# A nanobody interface on a VOC domain protein

The target is a VOC domain-containing protein from Actinomycetota: MKLQHVTVPIPHDGGDAARAFYGGLLGLEERDVLPALDPSRFIWFRVGGERELHLMLTDEPPPERPHFCLVTETLEEHAALRARLEGSGVATRDGTQLVGRLRFTCRDPFGNLIELAHLLD

The starting binder is a nanobody (VHH): QVQLQESGGGLVQAGGSLRLSCAASGRTDSIKFMGWFRQAPGKEREFVATVDWGGDFTVYADFVKGRFTLSRDNAKNMVYLQMNSLKPEDTAVYYCGAARKYRKIYEEEYYDYWGQGTQVTVSS

A model of the two together, with the target as the first chain:
């Protein structure tokens, strides 16, 4: 089996802030929600190939420790992304050093924890 | 369908300040981000700062390091770039840009509308 998507919660009024962060700052491409779903309750982003990040508009708060990881294609992209986040006032935290992986964490505007990594090979 | 007009450029001594203004007119309801790029002679146009039109989410290039502040006045369809502690390497033509989509707002190809530019020259 393969991972096709993950879903994270955002506030009902968080759609524009979410698009500015995930689309504008992280550079993810938004896609249309499938026709059976209410587009006022979901925002979907492509995350490489056929995989997706789903945002669900809900009253449920973001989890404190559960997170997902996004990887960059190049080391230069990883460094540029971190600099861009920090220059925009987004706090970043180094993760535990792992062989073959550079990584840090940040939070989206609503508190969802995100790992951002570059896989060394 | 959107027209952008910059103003406020000029000649200033190193360590000085300038305030750039950009006015948007036309069908401005489609704008998601509005901000500034710059181009020095012989260089590519590089990102400076941008702000989302609906909120206070501002993005700055790393070289800004707190010296520039971007602000907006949505009632007047204006953005302002306050540039302090100017250096000779800040010498460039500054372009106002506006984007209709939330996508890679730090890259010039994702901006749909551009002004004509305003020259900033910082003498040593």

The site centres on a target helix carrying Ala20, Gly23, Gly24 and Leu25, together with the following loop and nearby Arg84. All three nanobody binding loops, CDR1 to CDR3, reach this surface. Residues are numbered sequentially along each chain, not by an antibody scheme.

All structures here are predicted, and every verdict on binding is computed from them rather than measured. Substitutions are always in the binder, and each mutant is compared with the reference, meaning the best design so far.

## CDR3 and CDR2 at the central helix

What does K104L do, given that Lys104 rests against target Gly27 and forms backbone hydrogen bonds with target Gly23 and Gly24?

Prediction: It is very harmful, and the mutant has no reliable modelled placement. Leucine can make the same backbone bonds, so these do not explain the loss; lysine's charge or flexibility may matter.

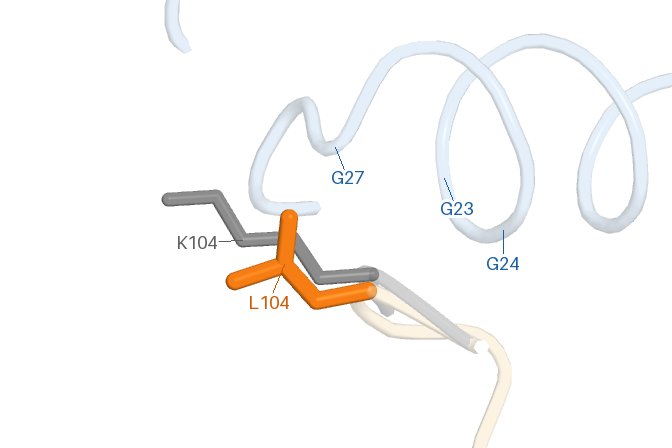
K104L beside target Gly23, Gly24 and Gly27, with the old side chain gray, the new one orange and target residues blue. Here and below, any dashes link polar atoms that lie close in one sampled model; the text follows the consensus of the predictions, so the two can differ.

Binder Asp56 has no consistent contact, while Phe57 lies against target Ala20, Phe21 and Leu25. How does D56S+F57Y fare?

Prediction: The pair is predicted to be helpful and becomes the reference. Ser56 grazes target Ala17, and Tyr57 keeps the ring's contacts while adding target Val90 and Pro109. Wider coverage of this nonpolar patch is a plausible reason, though either substitution could contribute.

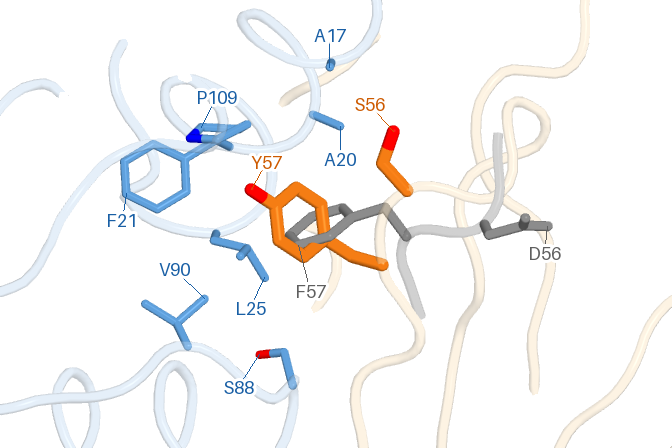
D56S+F57Y with target Ala17, Ala20, Phe21, Leu25, Val90 and Pro109.

What follows from Y102S+R103S? Tyr102 covers target Arg19 and Ala20, while Arg103 touches target Glu29 and hydrogen-bonds to the backbone of target Gly27.

Prediction: This mutant is expected to be very harmful, with no dependable bound arrangement. Two short serines probably leave too much surface uncovered, but their effects cannot be separated.

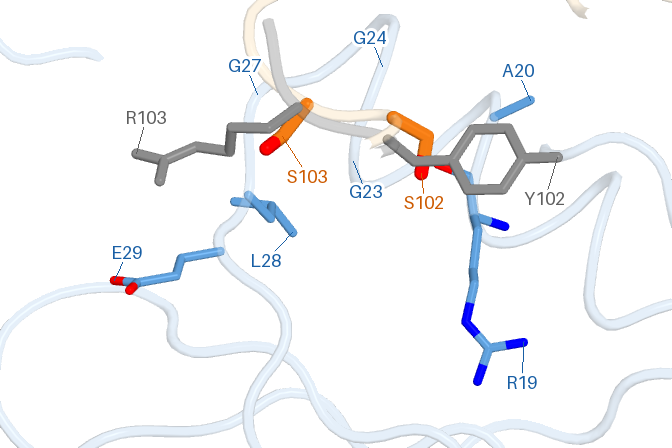
Y102S+R103S laid onto the reference pose, near target Arg19, Ala20, Gly27 and Glu29.

In the reference, binder Asp52 sits against target Ala20. What is the effect of D52F?

Prediction: The substitution is strongly harmful, and the modelled docking becomes uncertain. Although phenylalanine generally suits a nonpolar partner, there may be no room for a ring so close to the helix.

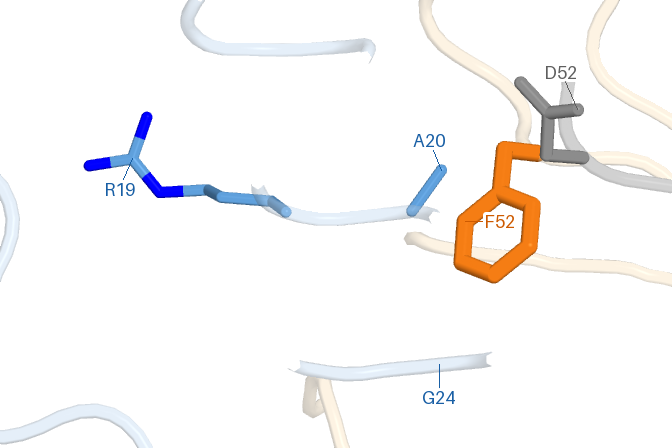
D52F with target Arg19, Ala20 and Gly24.

How about T58N+Y102S, where Thr58 only brushes target Gly87 and Ser88, and Tyr102 covers target Arg19 and Ala20?

Prediction: Together they are predicted to be very harmful, and no convincing complex emerges. Both mutants containing Y102S fare badly, which points toward the lost ring without clearing T58N.

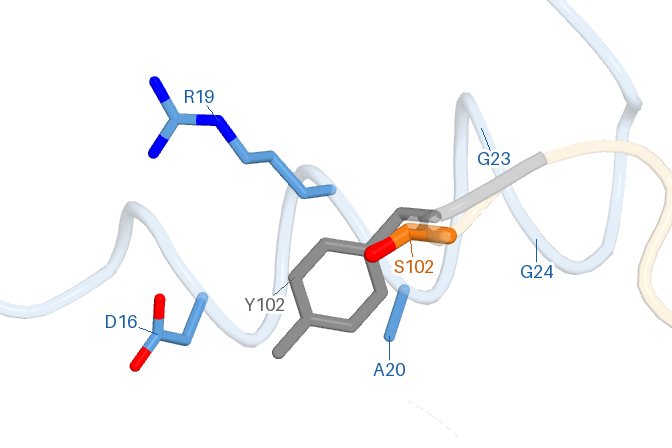
Y102S laid onto the reference pose, near target Asp16, Arg19 and Ala20.

Binder Tyr57 spans target Ala20, Phe21, Leu25, Val90 and Pro109; binder Lys104 bonds to target Gly23 and touches target Gly27. What does Y57I+K104E bring?

Prediction: The combination is very harmful, leaving the computed binding mode unresolved. Branched isoleucine may cover the patch poorly, and glutamate reverses the charge at position 104. Either could be responsible.

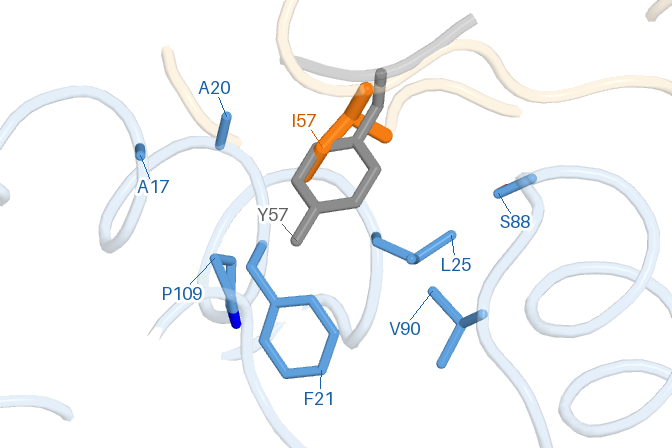
Y57I with target Ala20, Phe21, Leu25, Val90 and Pro109.

## The target loop and the helix flanks

Binder Arg103 hydrogen-bonds to target Gly27 and leans on target Glu29. What happens with R103Y?

Prediction: R103Y is predicted to be helpful and joins D56S+F57Y in the reference. The hydrogen bond goes, but Tyr103 lies along target Gly27, Leu28 and Glu29, and binder Phe33 gains contact with target Gly24. A broad ring seems to suit this loop better than a flexible, positive side chain, despite the nearby glutamate.

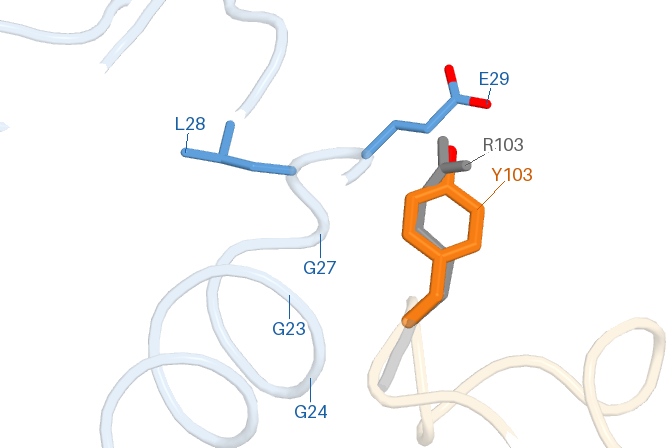
R103Y with target Gly27, Leu28 and Glu29.

What comes of V59Y+Y102E, with Val59 touching target Leu25 and Tyr102 touching target Arg19 and Ala20?

Prediction: The pair is expected to be very harmful, and the nanobody cannot be placed reliably. Any attraction between glutamate and target Arg19 fails to rescue it. Ring loss at 102, crowding at 59, or both may be the cause.

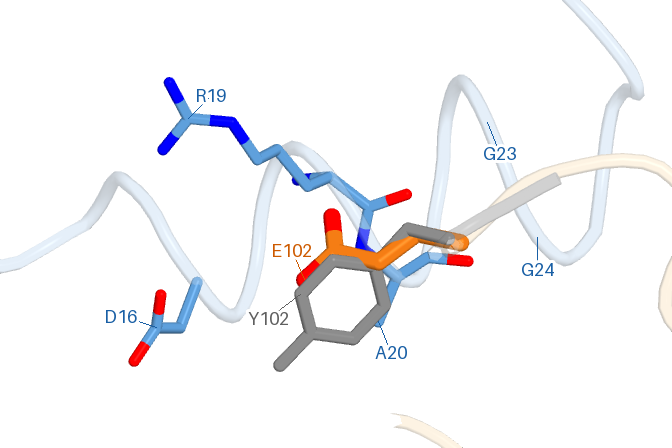
Y102E laid onto the reference pose, near target Asp16, Arg19 and Ala20.

Binder Ser56 just reaches target Ala17. How does S56R compare?

Prediction: It is predicted to be harmless, with essentially no change, so the reference keeps serine. Arg56 makes fuller contact with target Ala17, suggesting that extra packing here counts for little.

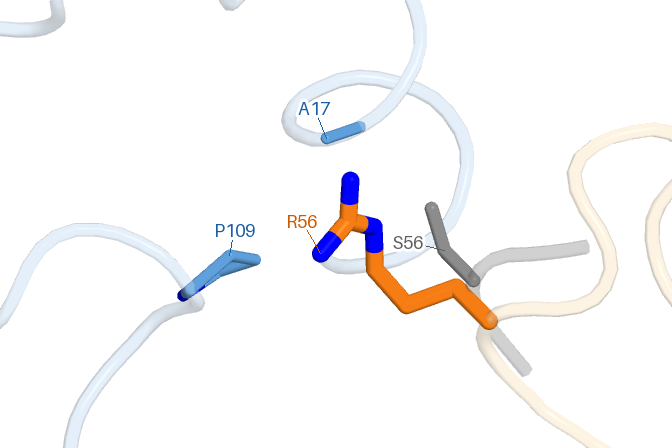
S56R with target Ala17 and Pro109.

Binder Ile105 sits against target Gly24, and their backbones share a hydrogen bond. What does I105R do?

Prediction: Arginine is very harmful here, giving no trustworthy model of the complex. A long, charged side chain is probably hard to accommodate where the backbones come so close.

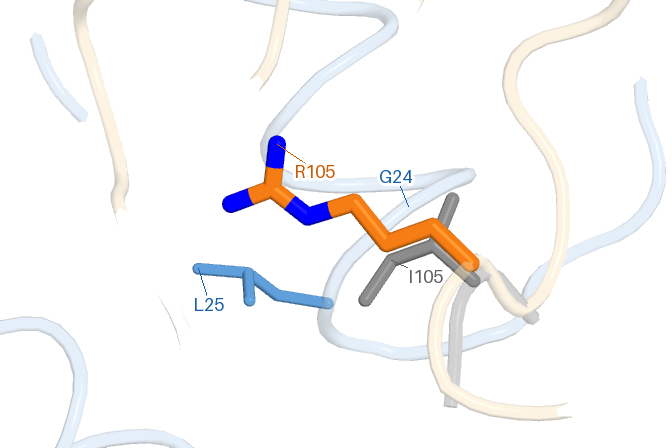
I105R with target Gly24 and Leu25.

What does I105A do at that same contact with target Gly24?

Prediction: Alanine is predicted to be helpful and is carried forward. Ala105 keeps both the hydrogen bond and the packing, while binder Tyr106 regains a contact with target Leu25 seen in the starting design. The smaller side chain may let CDR3 settle more snugly.

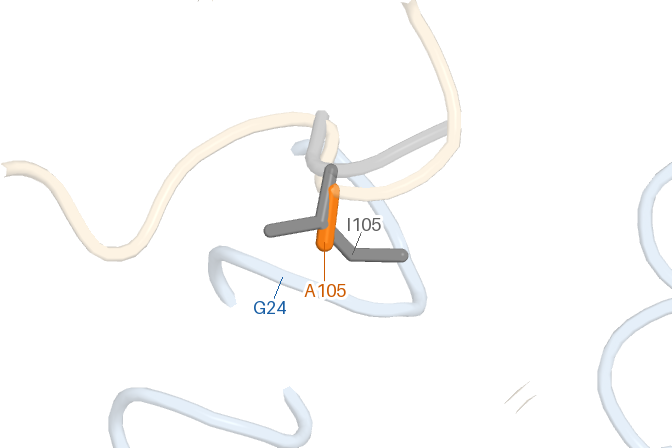
I105A with target Gly24.

## Around target Ala20 and Gly24

Binder Tyr57 covers the nonpolar patch out to target Val90 and Pro109, and binder Tyr103 lines target Gly27 to Glu29. How does Y57F+Y103G fare?

Prediction: This pair is predicted to be very harmful. Phe57 loses target Val90 and Pro109, and Gly103 merely skims target Gly23 and Gly24. Binder Lys104 loses its bond to target Gly23, and binder Tyr106 its contact with target Leu25. A new hydrogen bond from the binder's Thr58 backbone to target Ser88 does not compensate. Glycine may loosen CDR3, though the reduced coverage at 57 could also contribute.

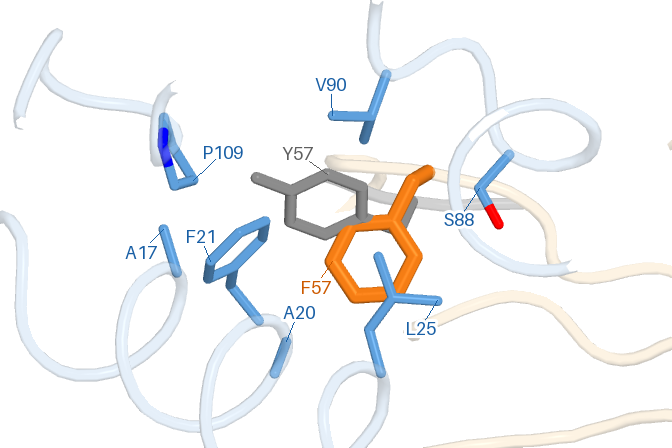
Y57F with target Ala20, Phe21, Leu25, Val90 and Pro109.

In CDR1, Phe33 rests on target Ala20 and Gly24. What is the result of F33S?

Prediction: Serine is expected to be harmful. It makes no consistent target contact, probably because it is too short to reach these small residues.

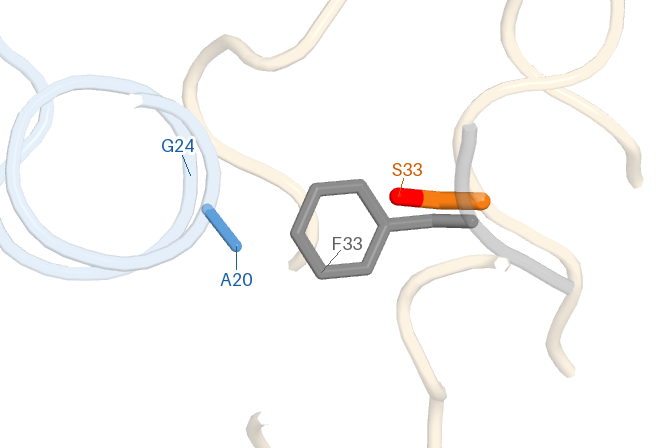
F33S with target Ala20 and Gly24.

What about G54S, at a CDR2 glycine with no regular target contact?

Prediction: The substitution is predicted to be harmless but brings no clear gain, and it is not kept. Ser54 lightly brushes target Asp16, consistent with a position at the rim.

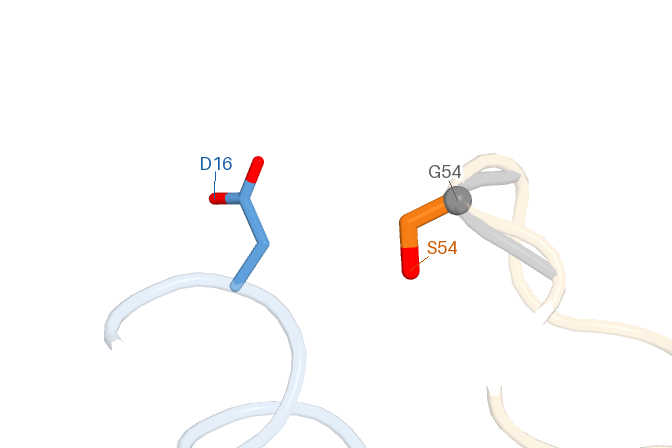
G54S with target Asp16.

What happens when F33M replaces the ring lying on target Ala20 and Gly24?

Prediction: Methionine is predicted to be harmful, so Phe33 stays. Like serine, it holds no steady contact. Hydrophobicity alone seems insufficient, and a flat, rigid ring probably fits this surface better.

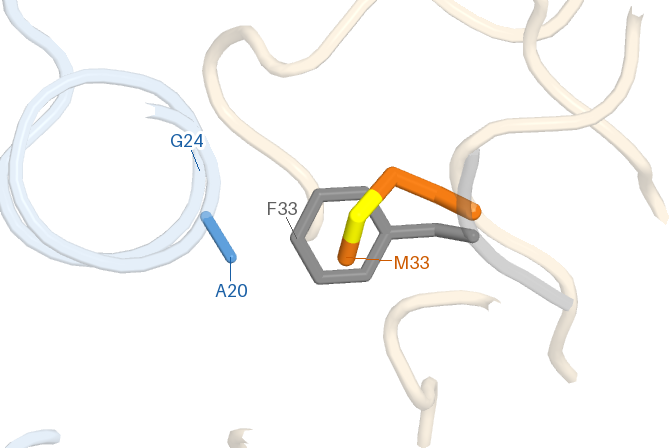
F33M with target Ala20 and Gly24.

## The whole interface

The best design carries D56S+F57Y+R103Y+I105A. Its interface is modelled with confidence, and it is predicted to bind far better than the starting nanobody.

Its sequence is: QVQLQESGGGLVQAGGSLRLSCAASGRTDSIKFMGWFRQAPGKEREFVATVDWGGSYTVYADFVKGRFTLSRDNAKNMVYLQMNSLKPEDTAVYYCGAARKYYKAYEEEYYDYWGQGTQVTVSS

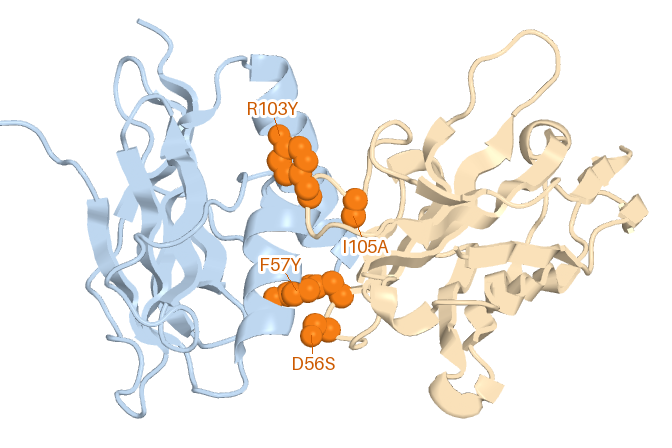
The final complex, with the target pale blue, the binder pale orange and side chains that differ from the start as orange spheres.

The predictions favor aromatic binder side chains spread over the target helix and loop. Phe33 covers target Ala20 and Gly24, Tyr57 extends to target Val90 and Pro109, Tyr102 meets target Arg19, and Tyr103 follows target Gly27 to Glu29. The evidence for positions 57 and 102 comes only from paired substitutions. Binder Tyr106, never varied, touches target Leu25 and hydrogen-bonds to target Arg84.

Where the CDR3 backbone bonds to target Gly23 and Gly24, the predictions favor lysine at 104 and a small alanine at 105. Binder positions 54 and 56 tolerate the substitutions tried. The changes to avoid, on these predictions, are removing the interface rings, putting a bulky ring at 52, replacing Lys104 with leucine, and placing a long, charged side chain at 105.